Target, a maleylpyruvate isomerase family mycothiol-dependent enzyme from Acidimicrobiales (possibly one domain of it): MATWELAGRARYDFCDMIDTLTPEQLEQQSLCAQWTAHGVTAHLAGFVETGAFSFFGGLLKTGFNFDKASVAMVNSRIDRPTADLCASLRANATKSAPMPMFPEAMTVSDVAIHTQDVRRPLGAAGSLDDEVLNTALEFVTTHKLGTTLVDRRPIEGIKLVATDRDWTFGEGAEITGTGEALLMGLANRPVLDDLSGEGLSGWS
Starting binder, a 75-residue minibinder: SKFEAFKKAMIPLVRKVLKSIPKNADPDIDPRRLYVLTNLVIAFVGGIAAYFAKKYLGLSDDELDDVLDAVMALR

A model of the two together, with the target as the first chain:
């Protein structure tokens, strides 16, 4: 079984950020409406702890209500200390998905976006690893699963230009910003104040 | 072939899942969120199917990718 080193790095980096937060910060709202910083941690821990068949059973019980199944997964973990959830994430950092069509880049993107879902509203220090960020940008813009599984803003007729790295995507009206701001904008997060360009009218 | 038979068998199962998703969703759910959740469910179901097809039918990664494409196209 291939070891997912980049996903492992992303999971460690997430936990390193979480380790800097106070109990009060852990209970603050993330950019995910459903979850506090602690809740995001429980969500990511759930994905490494829950087997695919166990989660499928949860989907069946809810009549394929993904939100209810995900909420159940998080709720079963929400009373654990954040340090315990991060210990589990670190212990399973390089764990790959058992499903053959789910690539490492999908996990890397999910973890990267959720890391920033916590970091941004709390003003936590640090930034995404460059390889993690570049992988997430490519996944969300180019991979068939990234274009359908992420709540993604439209990119037809839009050119994305990073200001802090050698990365561009697409053709058309330009949107410019840091790679991280472009990623979070693509992920339909409220970061448009960090972006510039005539293409922003398509994202508003 | 094993691949074509498997793909053909998956279509009615996926259609059944597609009918269940809106029936069991929060009636006030935002349509954009329902769309994303539908995609997630169908991809997960397709991934489970791909796991079994690889393990028990010996389908190639290219064949499994085609199954995933066919499953996602039904939505």
């Amino acid at each position: 079984m291939a070891t997912w080193e980049l996903a492992g790095r992303a999971r460690y980096d997430f936990c390193d950020m979480i380790d800097t937060l106070t109990p009060e910060q852990l209970e603050q709202q993330s950019l995910c409406a459903q979850w506090t910083a602690h809740g995001v941690t429980a969500h990511l821990a759930g994905f490494v702890e829950t087997g695919a068949f166990s989660f499928f059973g949860g989907l069946l019980k809810t009549g394929f209500n993904f939100d209810k199944a995900s909420v159940a997964m998080v709720n079963s973990r929400i009373d654990r200390p954040t340090a315990d959830l991060c210990a589990s994430l670190r212990a399973n950092a390089t764990k790959s998905a058992p499903m053959p069509m789910f690539p490492e880049a999908m996990t890397v993107s999910d973890v990267a976006i959720h890391t920033q879902d916590v970091r941004r509203p709390l003003g936590a220090a640090g930034s995404l690893d460059d390889e993690v960020l570049n992988t997430a940008l490519e996944f969300v813009t180019t991979h068939k699963l990234g274009t359908t599984l992420v709540d993604r803003r439209p990119i037809e007729g839009i050119k994305l230009v990073a200001t802090d790295r050698d990365w561009t995507f697409g053709e058309g009206a330009e949107i410019t910003g840091t790679g991280e701001a472009l990623l979070m904008g693509l992920a339909n997060r409220p970061v448009l104040d960090d972006l510039s360009g005539e293409g922003l009218s398509g994202w508003s | 072939s094993k691949f074509e038979a498997f793909k053909k068998a998956m279509i009615p199962l996926v259609r059944k899942v597609l009918k269940s998703i809106p029936k069991n969703a929060d009636p006030d759910i935002d349509p954009r969120r329902l769309y994303v959740l539908t995609n997630l469910v169908i991809a997960f179901v397709g991934g489970i199917a791909a796991y079994f097809a690889k393990k028990y039918l010996g389908l190639s990664d290219d064949e499994l990718d085609d199954v995933l494409d066919a499953v996602m196209a039904l939505r």

The site on the target combines greasy and charged surface. Phe53, Phe55, Phe56, Phe64, Phe66 and Phe102 supply aromatic surface, with Met99, Pro98 and Pro100 close by. Asp67 and Asp151 add negative charge, and Lys144 adds positive charge.

The starting binder covers this site with three helices, and helix 2 does most of the work. Its Phe44 sits among target Ala52, Phe55, Phe56, Leu59 and Met99, while its Arg32 and Arg33 form salt bridges with target Asp151 and Asp67. On helix 1, Asn24 hydrogen-bonds at target Gly63 and Asn65. On helix 3, Asp65 and Asp69 pair with target Lys144.

All structures and binding outcomes described here are computed, not measured. Each step starts from the current lead, the best design so far by prediction.

Step 1: Ala25Tyr + Arg33Tyr

Q: With respect to the target, would you kindly let me know whether the Ala25Tyr + Arg33Tyr variant is predicted to be an improvement on the current lead?

A: No, it is predicted to be a large step backward, and the starting design remains the current lead. Ala25, in the loop after helix 1, makes only slight contact with target Asn65. Arg33, on helix 2, holds a salt bridge with target Asp67. The variant has no reliably predicted placement on the target, so its new contacts cannot be read. Tyrosine carries no positive charge to pair with Asp67, which may contribute, but the two mutations arrive together and the blame cannot be divided.

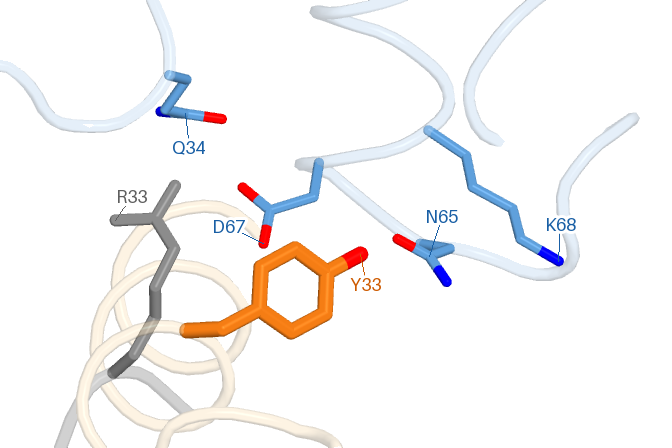
Close-up of Arg33Tyr laid onto the earlier design's pose, with the old side chain gray, the new one orange, and target Gln34, Asn65, Asp67 and Lys68 blue. These views use one predicted model apiece and draw its polar contacts as dashes; only those that persist from model to model count as bonds in the text.

Step 2: Leu37Arg + Met72Leu

Q: Would Leu37Arg + Met72Leu likely compromise the predicted hold of the binder on the target?

A: Unlikely; the hold is predicted to tighten, and the double mutant becomes the current lead. Leu37, on helix 2, packs against target Phe66 and Asp67. Arg37 keeps both contacts and adds a salt bridge with Asp67, a natural match of opposite charges that probably helps. Met72, on helix 3, only grazes target Thr148 and Leu149, and Leu72 has no steady contact at all. Arg37 therefore looks like the likelier contributor, though no step tests it alone.

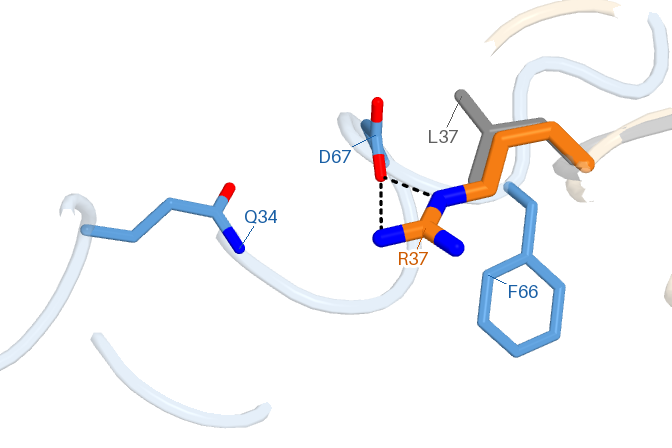
Close-up of Leu37Arg, with target Gln34, Phe66 and Asp67.

Step 3: Arg33Ile + Val41Gln

Q: Determine whether predicted binding rises after Arg33Ile + Val41Gln.

A: No, it is predicted to fall a long way, and the current lead stays as it is. Both residues sit on helix 2. Before the change, Arg33 pairs with target Asp67 and Val41 packs against target Phe64 and Phe66. Afterward the model gives no trustworthy placement, so there are no new contacts to compare. Isoleucine removes a positive charge and glutamine puts a polar group where a greasy one faced two phenylalanines. Either could hurt, and this step cannot separate them.

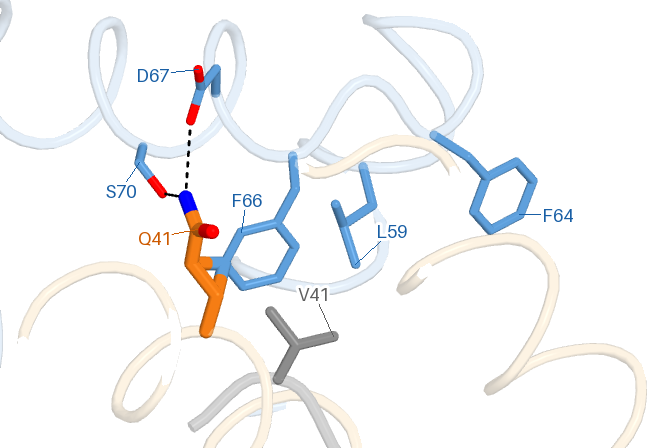
Close-up of Val41Gln, with target Leu59, Phe64, Phe66, Asp67 and Ser70.

Step 4: Tyr51Glu

Q: Does Tyr51Glu reduce the binder's predicted affinity for the target?

A: Yes, affinity is predicted to decrease, and the mutation is not kept. Tyr51, toward the end of helix 2, packs against target Phe53 and Pro98. Glu51 gives up both and rests on target Pro100 instead. Nearby, Ala50 loses Pro100 and Met101, and Phe52 loses Phe53, while Val36 and Ile48 pick up contacts with Val150 and Met99. A plausible reason for the loss is that a charged side chain suits this greasy patch less well than an aromatic ring.

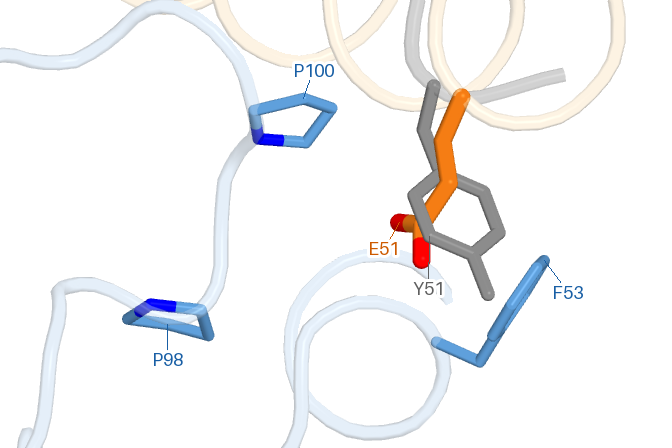
Close-up of Tyr51Glu, with target Phe53, Pro98 and Pro100.

Step 5: Val36Tyr

Q: Would you be able to tell me whether Val36Tyr is predicted to damage the interface between this binder and the target?

A: No, it is predicted to benefit binding, and the variant becomes the current lead. Val36, on helix 2, touches only target Asp151. Tyr36 reaches along Thr148, Leu149, Val150 and Asp151. Elsewhere, the side chain of Ser20 gains a hydrogen bond to the backbone of target Gly63, and Val41 gains contact with target Leu59. The larger side chain covers more of the target, which probably accounts for much of the gain.

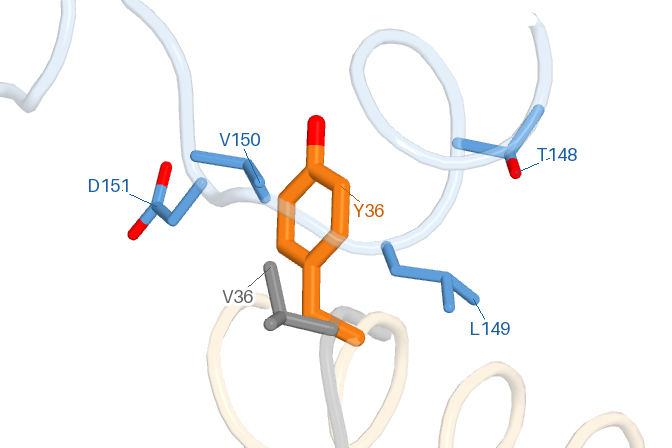
Close-up of Val36Tyr, with target Thr148, Leu149, Val150 and Asp151.

Step 6: Leu40Ala

Q: How does Leu40Ala look for predicted binding?

A: Unremarkable, with binding predicted to be about unchanged, so the current lead stands. Leu40, in the middle of helix 2, packs on target Phe66, and the much smaller Ala40 still does. The one listed loss is at a neighbor, where Val41 no longer meets target Leu59. Keeping the Phe66 contact may be why trimming this side chain costs so little.

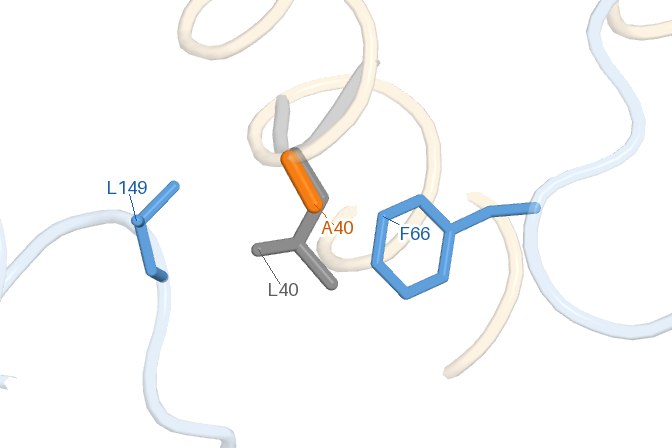
Close-up of Leu40Ala, with target Phe66 and Leu149.

Step 7: Ile21Asn

Q: With respect to the target, would you kindly let me know whether the Ile21Asn variant is predicted to be an improvement on the current lead?

A: No, it is predicted to be a large step backward, and it is set aside. Ile21, on helix 1, has only light contact with target Gly63 and Phe64, and Asn21 touches the same two just as lightly, plus Asn65. Ser20 loses its hydrogen bond to Gly63 and Ile48 loses target Phe56, but Lys16, Ala43 and Val45 gain contacts with target phenylalanines. These modest shifts do not explain so large a drop. The swap from a greasy to a polar side chain is only a clue.

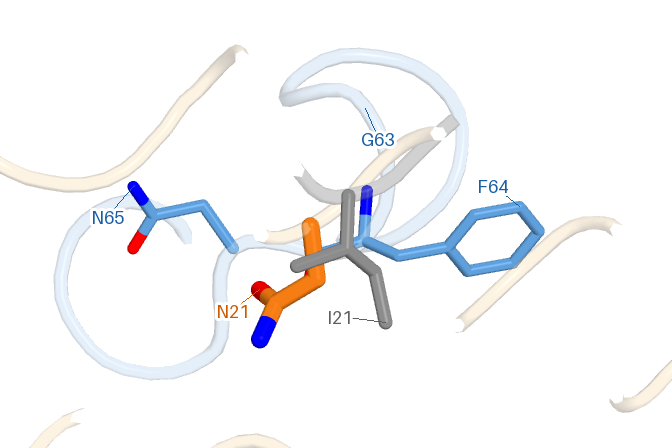
Close-up of Ile21Asn, with target Gly63, Phe64 and Asn65.

Step 8: Tyr51Glu, now with Tyr36 in place

Q: Would Tyr51Glu likely compromise the predicted hold of the binder on the target?

A: Yes, it is predicted to compromise it, so Tyr51 stays in the current lead. As in the earlier test, the side chain leaves target Phe53 and Pro98 for Pro100. Ile48 also loses Phe53, and Ala50 loses Pro100 and Met101. Arg33 gains a salt bridge with target Asp151 and Ala43 gains Phe102, yet the prediction still worsens. The same inference fits: this greasy corner seems to favor the aromatic ring over a charge.

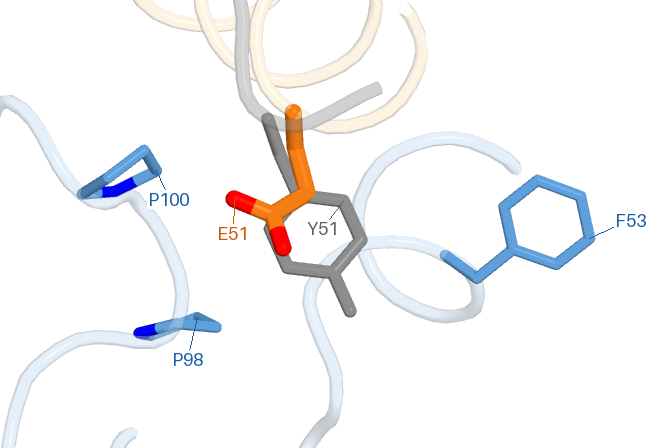
Close-up of Tyr51Glu, with target Phe53, Pro98 and Pro100.

Step 9: Ser20Ala + Phe44His

Q: Determine whether predicted binding rises after Ser20Ala + Phe44His.

A: No, it is predicted to stay about flat, and the current lead is unchanged. On helix 1, Ala20 cannot make the side-chain hydrogen bond that Ser20 makes to the backbone of target Gly63. On helix 2, Phe44 packs among target Ala52, Phe55, Phe56, Leu59 and Met99. His44 keeps Phe55 and Met99 and adds Phe66 and Phe102. Histidine is still aromatic, which may help it fit here, but the pair together cannot show what each mutation does.

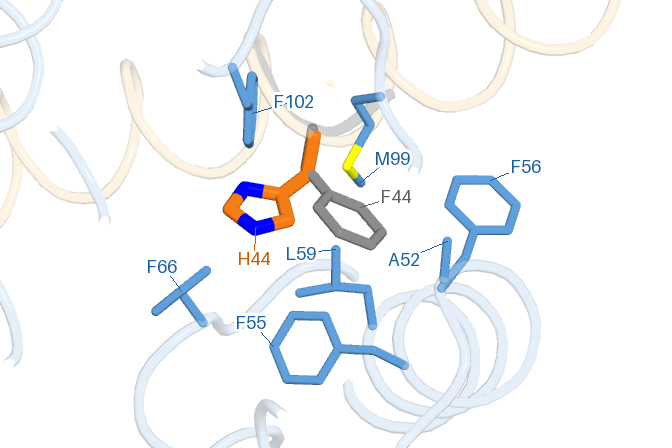
Close-up of Phe44His, with target Ala52, Phe55, Phe56, Leu59, Phe66, Met99 and Phe102.

Step 10: Gly46His

Q: Does Gly46His reduce the binder's predicted affinity for the target?

A: No, affinity is predicted to increase, and this variant becomes the current lead. The contacts say little about why. Gly46, on helix 2, makes only slight contact with target Met101, and His46 does no more. The one listed gain is at Ala43, which now packs on target Phe102. That is thin evidence for a cause, so the reason stays open.

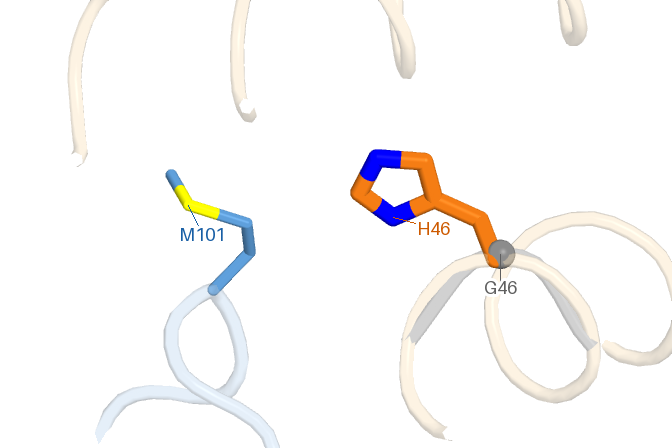
Close-up of Gly46His, with target Met101.

Step 11: Ser20Ala

Q: Would you be able to tell me whether Ser20Ala is predicted to damage the interface between this binder and the target?

A: No, binding is predicted to hold at about the same level, and the current lead keeps its serine. In this lead, Ser20 has only light contact with target Gly63 and Phe64, without the hydrogen bond seen earlier. Ala20 packs a little more firmly on Phe64. With so little at stake before the change, a near-tie is unsurprising.

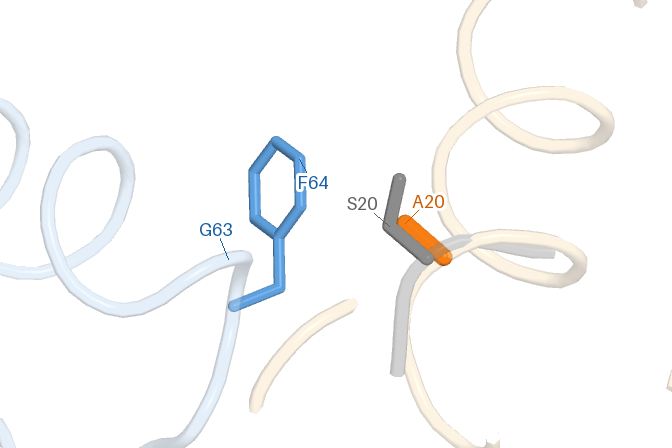
Close-up of Ser20Ala, with target Gly63 and Phe64.

Step 12: Leu40Ala, now with His46 in place

Q: How does Leu40Ala look for predicted binding?

A: Unremarkable again, with binding predicted to be about the same and the current lead retained. Here Leu40 packs on target Phe66 and Leu149. Ala40 keeps Phe66 but gives up Leu149, while Arg32 gains packing against target Asp151. As before, the surviving Phe66 contact may be enough to offset the smaller side chain.

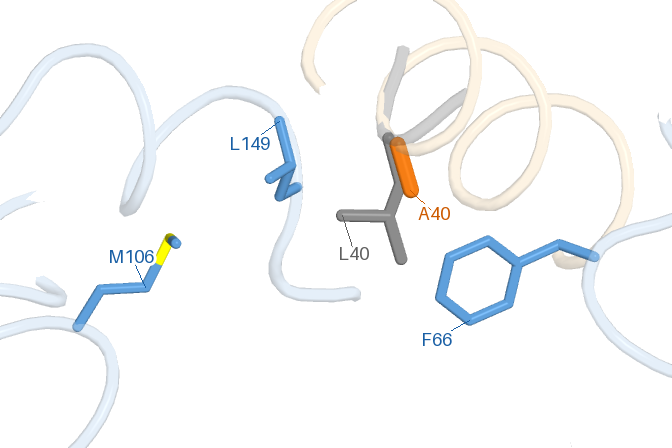
Close-up of Leu40Ala, with target Phe66, Met106 and Leu149.

Step 13: Phe44His

Q: With respect to the target, would you kindly let me know whether the Phe44His variant is predicted to be an improvement on the current lead?

A: No, the two are predicted to be roughly equal, and Phe44 stays. Tested alone, His44 keeps target Phe55, gains Phe66 and Phe102, and gives up Ala52, Phe56, Leu59 and Met99. Val45 picks up Phe56. One aromatic side chain replaces another among aromatic neighbors, which may be why the exchange comes out nearly even.

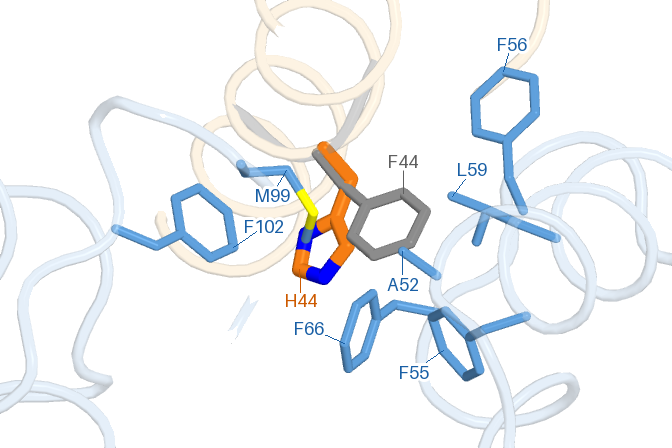
Close-up of Phe44His, with target Ala52, Phe55, Phe56, Leu59, Phe66, Met99 and Phe102.

Step 14: Tyr36Glu

Q: Would Tyr36Glu likely compromise the predicted hold of the binder on the target?

A: Yes, it is predicted to compromise it badly, and Tyr36 remains in the current lead. Tyr36 covers target Thr148, Leu149, Val150 and Asp151. Glu36 touches only Thr147 and Asp151, and its negative charge lies close to that of Asp151. Asn39 also loses its hydrogen bond to the backbone of Thr148. Repulsion between like charges is a likely part of the loss.

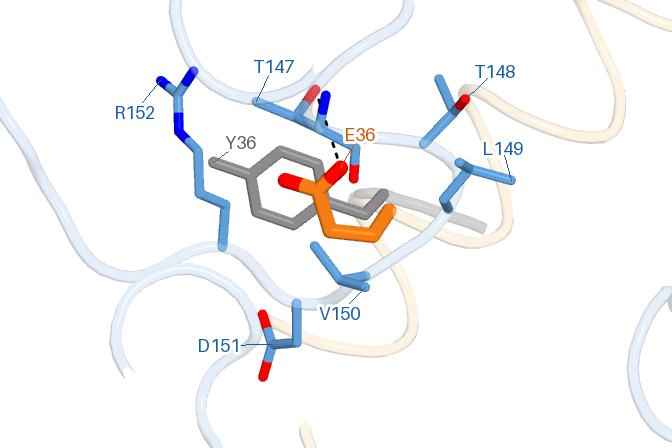
Close-up of Tyr36Glu, with target Thr147, Thr148, Leu149, Val150, Asp151 and Arg152.

Step 15: Ser20Val

Q: Determine whether predicted binding rises after Ser20Val.

A: No, it is predicted to stay about flat, and the current lead does not change. Val20 packs on target Gly63 and Phe64, which Ser20 only brushes. The added contact brings no clear predicted gain, and the contacts do not say why.

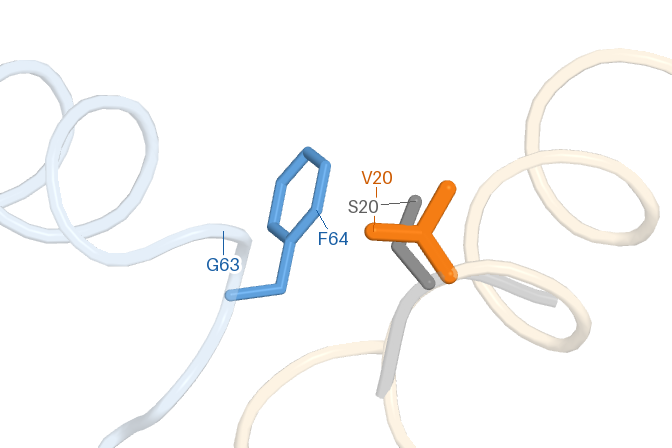
Close-up of Ser20Val, with target Gly63 and Phe64.

The final design

The best design overall is the lead set at step 10. It carries Val36Tyr, Leu37Arg, Gly46His and Met72Leu, and is predicted to bind far better than the start.

Final binder: SKFEAFKKAMIPLVRKVLKSIPKNADPDIDPRRLYYRTNLVIAFVHGIAAYFAKKYLGLSDDELDDVLDAVLALR

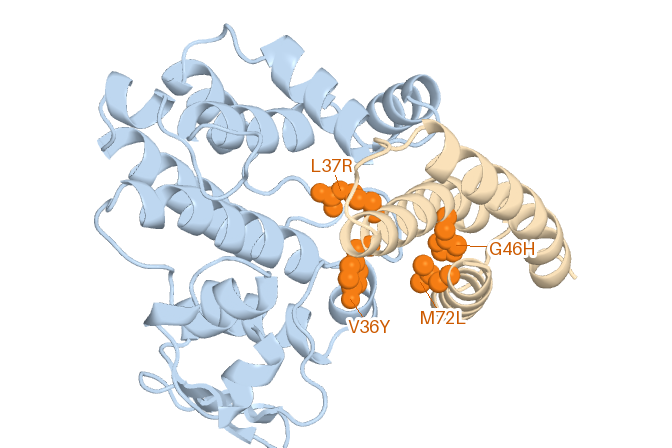
The whole final complex, with the target pale blue, the binder pale orange, and the side chains that differ from the start shown as orange spheres.

What this target wants from a binder

Q: Which positions carry the interface, and what does each need?

A: The predictions favor a helix 2 that combines aromatic side chains with positive charge. Position 36 gives the clearest lesson: tyrosine, spread over target Thr148 to Asp151, is favored over valine, and glutamate beside Asp151 is strongly disfavored. Position 51 also favors tyrosine, against target Phe53 and Pro98, with glutamate worse in both tests. At position 44, phenylalanine and histidine come out about even, so an aromatic side chain seems to suit this pocket.

Facing target Asp67, arginine at 33 and 37 looks favorable, but every test there came with a second mutation, so that advice is tentative. The same caution applies to keeping Val41 greasy. Position 40 tolerates alanine, and position 20 accepts serine, alanine or valine. Ile21 is best left alone and His46 is worth keeping, although the contacts explain neither result well.

What to avoid, on these predictions, is negative charge near Asp151 or in the greasy patch around Phe53 and Pro98. Asp65 and Asp69, which pair with target Lys144, are never varied, so keeping them is sensible but untested.